Designing a minibinder for a putative pre-16S rRNA nuclease

The target is a putative pre-16S rRNA nuclease from Eubacteriales.

Target sequence: MKILGIDYGDSRIGVAVSDEGGRLAFDICVVDASKGRGHAVSELLKLKEKYDVQTFVIGLPANMDGTKGDRVAKTEKFAKALLKAAPDLEIVFEDERLTTKYADRLMLESGKHQKQKGESDKLAAMIILQGYLDKMNSKKQGESR

Starting binder sequence: QPRLRRVSLPEALEIASKLQKRIKENPGADVDELIEVGRAILRNLRDALRDGRKTIVVAELPQ

This is the structural model for those sequences.
């Protein structure tokens, strides 16, 4: 079963997908979010159908300094809109503390920043999804603490 | 035992991207091993970015 990873933003949404076994994340696309939440929801539901996905992993931005901004609220509104449109969808929030900022910096350092818009968004979505997959695989190992 | 190499974060990302392309284009033999190596790279890349490290160690598969 495949799983989507999502880096939600006001302008762009980075999207990643897992392999069938839920082990490795792949970046796949960027969705234009500037046309509004309804458009973004419609595009994500097309991807849900295309990849036969029942679970979305959505990054929740965490603050480095402990403050919360509008981005958490907007992300939660987006998730609610998805559930309203697809009530059978499972949504999991993943702590993405600074993931987008780190992805932006990595793209800049690699010299890829200017090639296409959204590369850092796709990378962020991939990192978010991989973090979730690693946690789920760790639980399957039956670890005791 | 796999050969270990220390690489920059941009190089680690490039290595992961090449593995992902190989997996997508060659769903046959050794896909599981490529997946596990790719998974380790992405995990270590995420940890290095969070920790402010500039390099990670990657396992190289035999050619």
């Amino acid at each position: 079963m495949k799983i989507l990873g999502i880096d939600y933003g006001d302008s762009r949404i980075g999207v990643a997908v897992s392999d069938e076994g839920g082990r490795l994340a792949f970046d796949i696309c960027v969705v234009d979010a500037s046309k509004g939440r309804g458009h973004a929801v419609s595009e994500l539901l097309k991807l849900k159908e295309k990849y036969d996905v029942q679970t979305f992993v959505i990054g929740l931005p965490a603050n480095m300094d402990g403050t919360k901004g509008d981005r958490v609220a907007k992300t939660e509104k987006f998730a609610k809109a998805l559930l309203k449109a697809a009530p059978d969808l499972e949504i999991v929030f993943e702590d993405e503390r600074l993931t987008t900022k780190y992805a932006d910096r990595l793209m800049l350092e690699s010299g890829k920043h200017q090639k296409q818009k959204g590369e850092s968004d796709k990378l962020a979505a991939m990192i978010i999804l991989q973090g979730y997959l690693d946690k789920m695989n760790s639980k399957k190992q039956g670890e005791s603490r | 035992q796999p050969r270990l190499r220390r690489v920059s974060l941009p190089e680690a990302l490039e290595i992961a991207s090449k593995l992902q392309k190989r997996i997508k284009e060659n769903p046959g033999a050794d896909v599981d091993e490529l997946i596990e190596v790719g998974r380790a790279i992405l995990r270590n890349l995420r940890d290095a970015l969070r920790d402010g490290r500039k390099t990670i160690v990657v396992a190289e598969l035999p050619q």

Binding was never measured, and every structure and outcome here is a computed prediction.

The first mutant is K24E/L42F/L49T. In the starting binder, the initial working design, K24 in helix 1 lies against target F26. In helix 2, L42 contacts target L24, M126 and Q130, and L49 contacts target Y102 and L106. Is the change predicted to help, hurt or be neutral?

Prediction: It hurts greatly and is dropped. F42 keeps the same partners, but E24 loses target F26 and T49 loses target L106. Reduced nonpolar contact may be responsible, though no mutation is isolated.

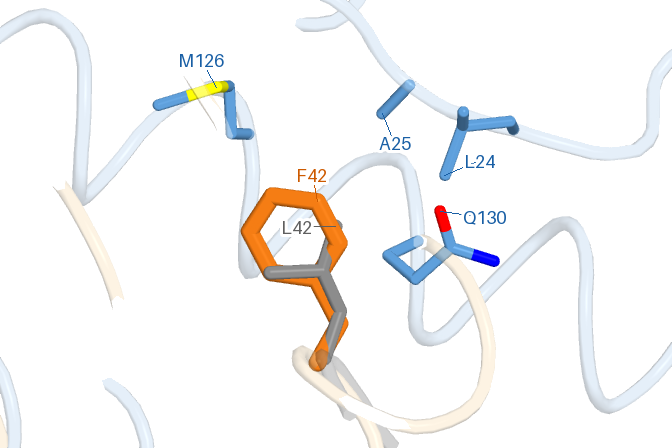
L42F near target L24, M126 and Q130, with the old side chain gray, the new one orange and target residues blue. These views use one predicted model apiece and draw its polar contacts as dashes; the description keeps to bonds found in a majority of the models.

L9Y/L13F/K24E alters helix 1, where L9 grazes target L106, L13 packs against target L106 and L123, and K24 meets target F26. How should it rank against the working design in predicted binding?

Prediction: Far below, so it is discarded. Y9 still only grazes target L106, F13 now meets target D27, E119, L123 and M126, and E24 has no steady partner. The binder shifts, pulling its P10 off target L106 and S110. The larger rings may fit poorly, but K24E could also be responsible.

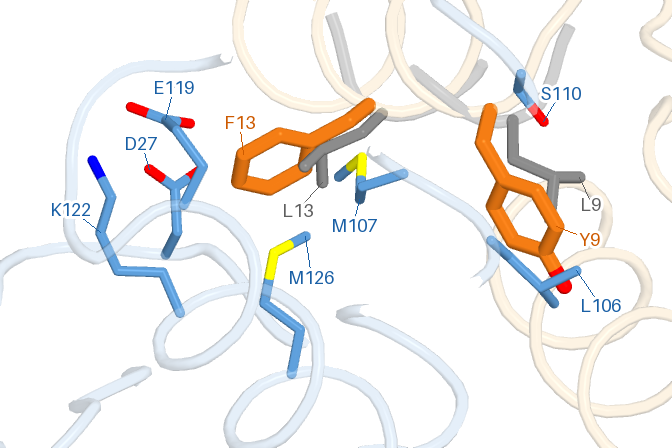
L13F and L9Y near target D27, L106, E119 and M126, with the old binder laid onto the new pose.

R46N shortens a helix 2 side chain that rests on target I127. Does it make the modelled association less stable?

Prediction: No, stability is about the same, and R46 stays. N46 hydrogen-bonds to the backbone of target I127, while binder R39 loses its salt bridge to target D134. The gain and loss may offset each other.

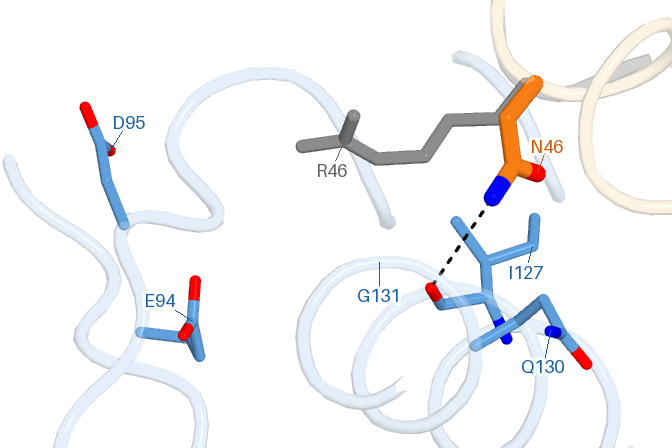
R46N near target E94, I127 and Q130.

A16L/K24R changes helix 1, where A16 has no steady target contact and K24 lies against target F26. Can you tell whether it compromises predicted binding?

Prediction: It strengthens binding and becomes the working design. R24 keeps target F26 and adds a hydrogen bond to the backbone of target D27, plausibly through arginine's longer reach. L16 has no steady partner, and binder L42 loses some packing. Neither mutation can take sole credit.

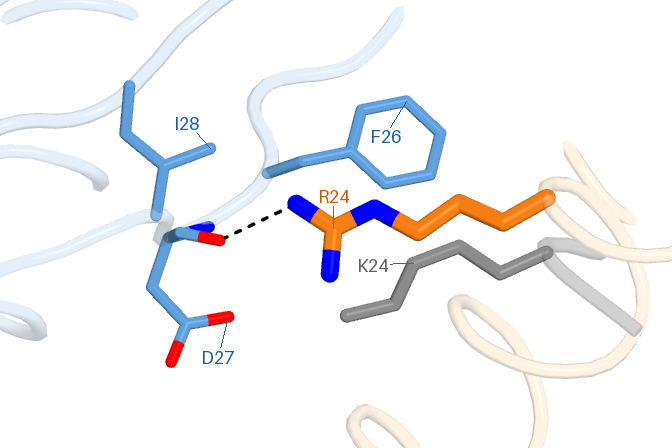
K24R near target F26, D27 and I28.

L16A/D32H/R50H restores alanine at 16, where leucine has no steady target contact. In helix 2, D32 forms a salt bridge with target R23, and R50 rests on target Y102. Is the expected effect helpful, harmful or neutral?

Prediction: Harmful, and the mutant is dropped. Neither A16 nor H32 holds a target contact, and H50 only brushes target Y102. Binder E36 picks up the bridge to target R23, but binder R39 comes close to that same positive charge. Less favorable electrostatics may contribute.

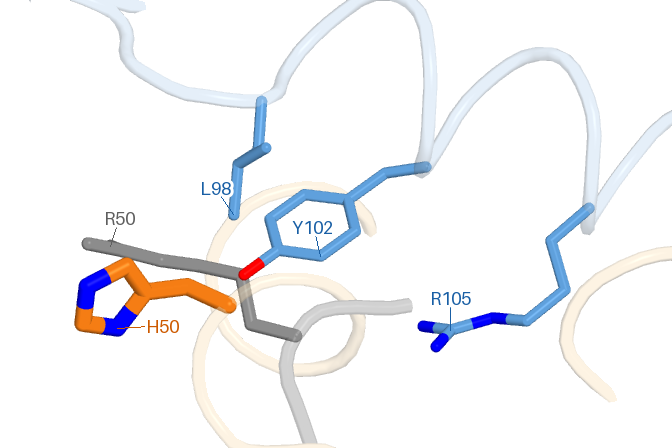
R50H near target L98, Y102 and R105.

L19A trims a helix 1 leucine with no steady target contact. Where should it rank against the working design in predicted binding?

Prediction: Above it, so L19A is carried forward. A19 has no steady partner either, but binder L9 now packs against target L106, and binder L42 regains target M126. The benefit seems indirect, perhaps because the smaller side chain lets the helices settle differently.

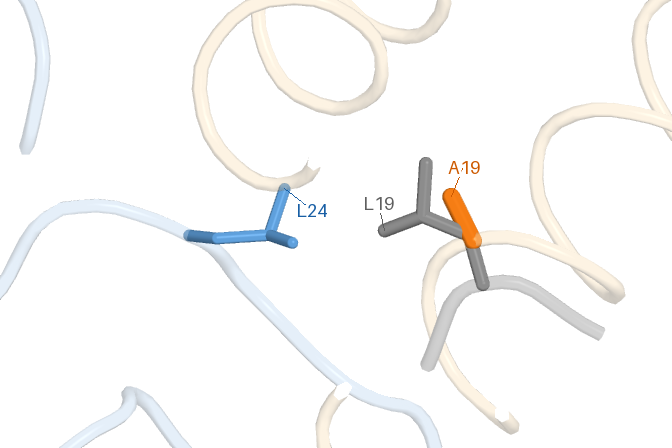
L19A near target L24.

G38E/K54F replaces a helix 2 glycine that skims target L24 and a loop lysine that forms a salt bridge with target E109. Is the modelled complex less stable?

Prediction: Yes, much less, and both mutations are discarded. E38 presses against target L24, and F54 against target L106 and E109, while binder P10 loses target L106. Placing a charge beside leucine and removing a charge pair could both be costly.

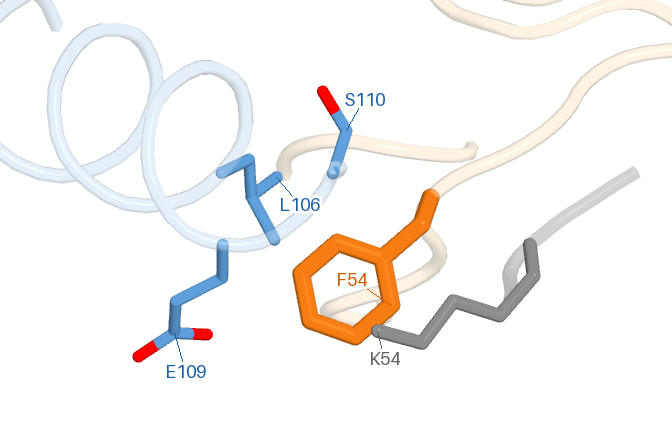
K54F near target L106, E109 and S110.

L45G/R50M alters helix 2, where L45 lightly touches target L106 and R50 lies against target Y102. Is predicted binding compromised?

Prediction: Yes, and the working design stands. M50 keeps target Y102, while G45 has no steady contact. Glycine may loosen the helix and leave a gap, though the loss of charge at 50 could matter too.

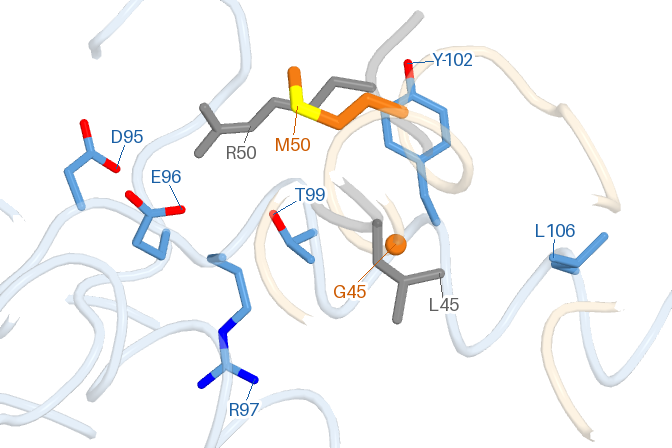
R50M and L45G near target T99, Y102 and L106.

L42R replaces the helix 2 leucine that packs against target M126 and Q130. Should it help, hurt or leave predicted binding alone?

Prediction: It hurts severely and is dropped. The model can no longer place the binder with confidence, so no new contacts can be described. A long, charged side chain probably cannot be accommodated where leucine fits against methionine.

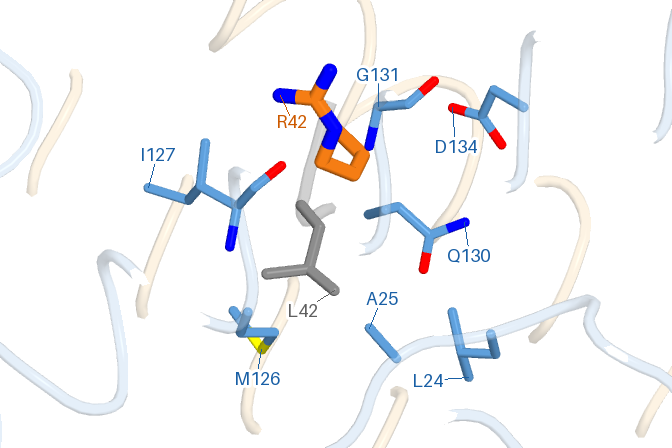
L42R near target L24, M126, I127 and Q130.

K21R swaps a helix 1 lysine that has no steady target contact. How does it rank against the working design in modelled binding?

Prediction: About level, and K21 stays. R21 also finds no partner. Exchanging one positive side chain for another away from the interface would be expected to matter little.

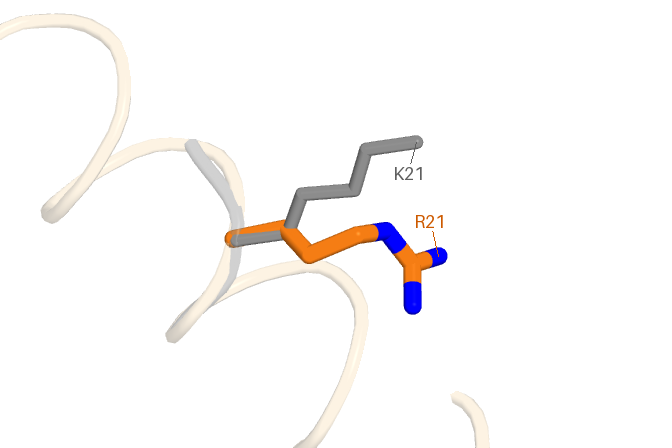
K21R, with no target residue close enough to be drawn.

D32E lengthens the helix 2 acid that pairs with target R23. Does it destabilize the predicted association?

Prediction: No, stability is much the same, and D32 is retained. E32 forms the same salt bridge, suggesting that the flexible target arginine accepts either length of acid.

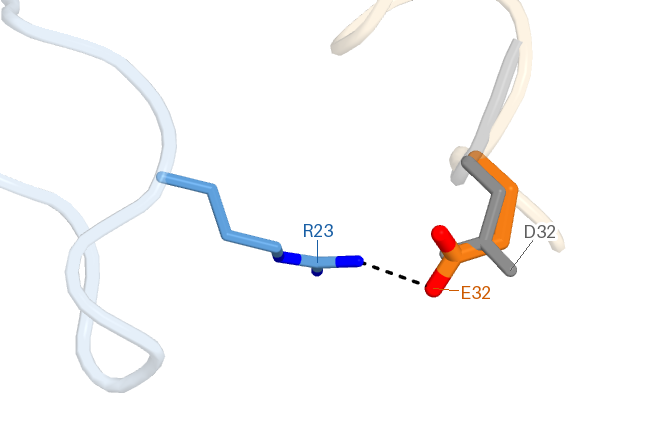
D32E near target R23.

R39F replaces a helix 2 arginine that lies against target R23 and forms a salt bridge with target D134. Would you expect it to compromise binding?

Prediction: Binding is compromised, and R39 stays. F39 only skims target R23, L24, Q130 and D134, while binder L9 and L13 lose target L106 and L123, respectively. A rigid, uncharged ring seems a poor match for this largely polar patch.

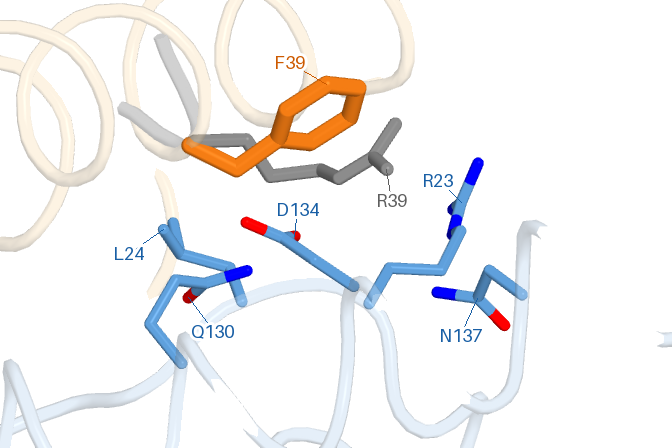
R39F near target R23, L24, Q130 and D134.

L16F/R46W/L49I alters both helices. Binder L16 grazes target M126, R46 rests on target I127, and L49 contacts target Y102 and L106. Is the predicted effect helpful, harmful or neutral?

Prediction: Harmful, so it is set aside. F16 packs against target L24 and M126, W46 adds target T99 and Y102, and I49 keeps the same partners. However, binder L9 loses target L106, and binder L13 trades target L123 for M107. The added bulk may disturb the seating of helix 1.

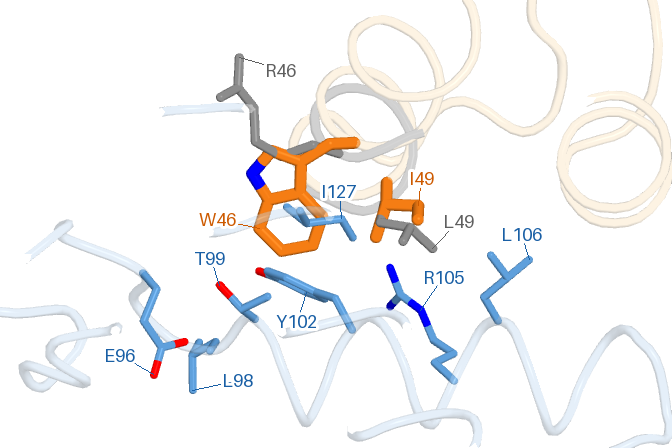
R46W and L49I near target T99, Y102, L106 and I127.

Q20V/R24K changes two helix 1 residues that flank target F26. Q20 also hydrogen-bonds to the backbone of target A25, and R24 to that of target D27. Where does it rank against the working design in predicted binding?

Prediction: Below it, and it is dropped. K24 keeps both contacts and adds a salt bridge to target D27, but V20 only brushes target F26, D27 and M126. Valine's side chain cannot hydrogen-bond, so the lost link to target A25 is a plausible cause.

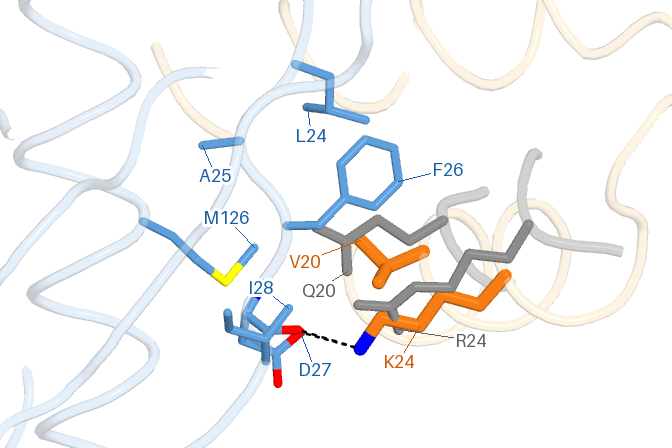
Q20V and R24K near target A25, F26, D27 and M126.

I23Y/R46H/R50K replaces binder residues that pack against target F26, I127 and Y102, respectively. Does the modelled association become less stable?

Prediction: Yes, and the working design is unchanged. All three positions keep their partners, and Y23 also reaches target D19. The contacts do not explain the decline.

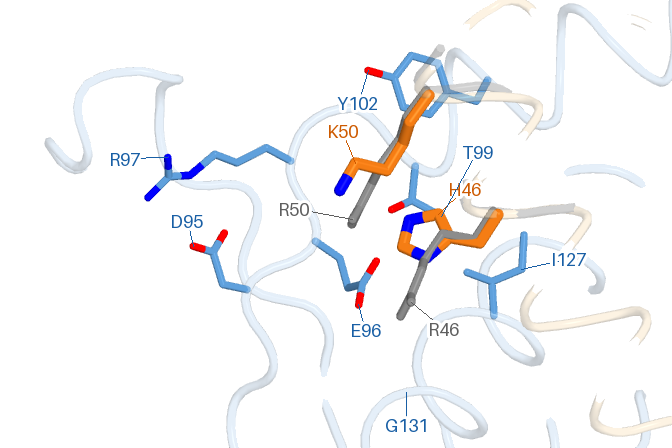
R46H and R50K near target T99, Y102 and I127.

G28D/R43K/L49F changes a loop glycine with no steady target contact, a helix 2 arginine that grazes target D134, and the leucine against target Y102 and L106. Can you tell if predicted binding suffers?

Prediction: It improves, and this becomes the working design. D28 has no steady partner and K43 still only grazes target D134, but F49 extends its packing to target A103 and I127. Binder L13 gains target M107, while binder R50 leaves target Y102. The ring probably fills this hydrophobic patch better, although it is not tested alone.

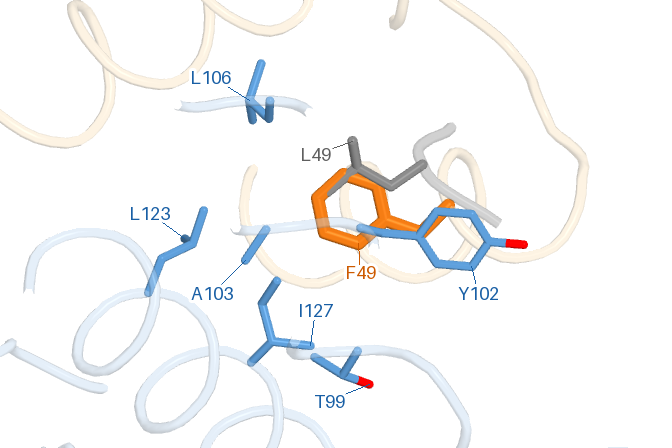
L49F near target Y102, A103, L106 and I127.

D32S/L45E alters helix 2, where D32 pairs with target R23 and L45 lightly touches target L123 and I127. Is it predicted to help, hurt or make no difference?

Prediction: It hurts greatly and is discarded. S32 loses the salt bridge. E45 hydrogen-bonds to target Y102, but binder F49 leaves target A103 and I127 and meets target R105. An acid in these nonpolar surroundings may disrupt the neighboring packing.

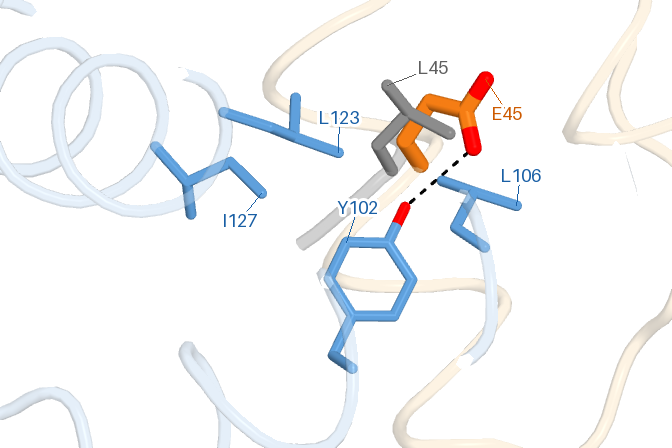
L45E near target Y102, L106, L123 and I127.

D32S/R39V/F49L also alters helix 2. D32 pairs with target R23, R39 contacts target Q130 and pairs with target D134, and F49 covers target Y102, A103, L106 and I127. How should it rank against the working design in predicted binding?

Prediction: Below it, so it is dropped. Both salt bridges disappear, V39 rests on target L24, and L49 reaches only target Y102 and L106. Lost charge pairing and reduced packing could each contribute.

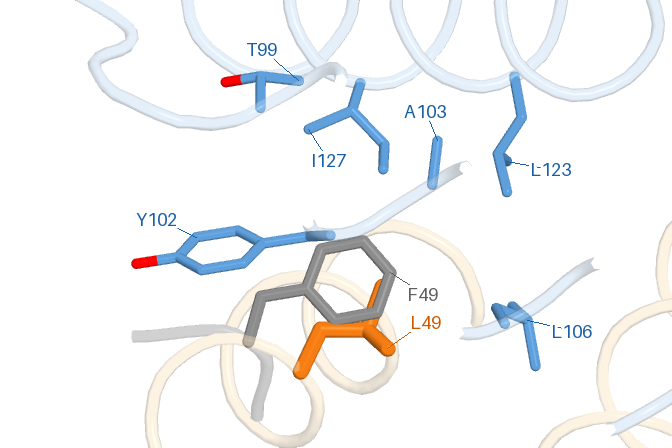
F49L near target Y102, A103, L106 and I127.

L9I/L42N replaces the helix 1 leucine against target L106 and the helix 2 leucine against target M126 and Q130. Is the predicted association less stable?

Prediction: Yes, far less, and the mutant is discarded. No reliable placement of the binder emerges. As with L42R, a polar group at 42 is the likely problem, although L9I may contribute.

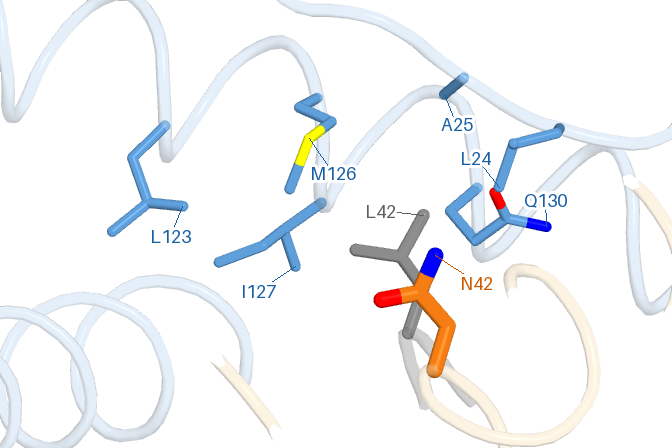
L42N near target L24, M126, I127 and Q130.

The best design overall carries A16L/L19A/K24R/G28D/R43K/L49F. It has a confidently modelled interface and is predicted to bind far better than the starting design.

Final binder sequence: QPRLRRVSLPEALEILSKAQKRIRENPDADVDELIEVGRAILKNLRDAFRDGRKTIVVAELPQ

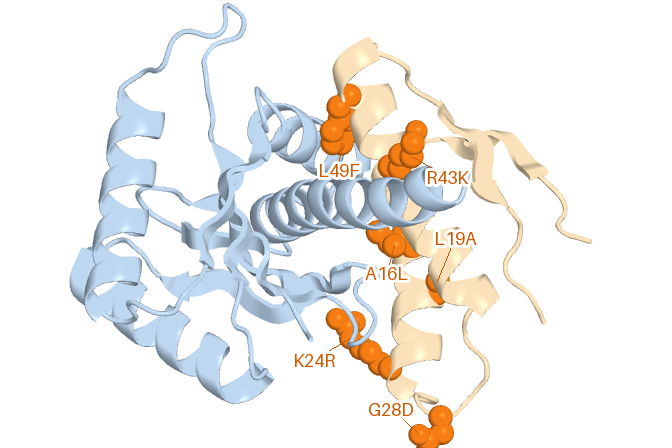
The final complex, with the target pale blue, the binder pale orange and side chains that differ from the start as orange spheres.

The predictions favor a hydrophobic center: binder L9, P10 and L13 around target L106, leucine at 42 against target M126, and phenylalanine at 49 across target Y102, A103, L106 and I127. Beside target F26, they favor binder I23, with Q20 and R24 hydrogen-bonding to the target backbone. Binder I35 packs against target R23 and L24, flanked by an acid at 32 for target R23 and arginine at 39 for target D134. Binder R46 contacts target I127 and E94, though asparagine is tolerated there, and the small alanine at 19 seems to help indirectly.

The predictions most clearly disfavor arginine at binder position 42 and phenylalanine at 39. Evidence from combined mutations also argues against other replacements at 42, an acid at 24, 38 or 45, glycine at 45, rings at 9 and 13, and losing the charge at 32 or 54. Extra contacts alone do not ensure better predicted binding, especially when they come at the expense of existing packing.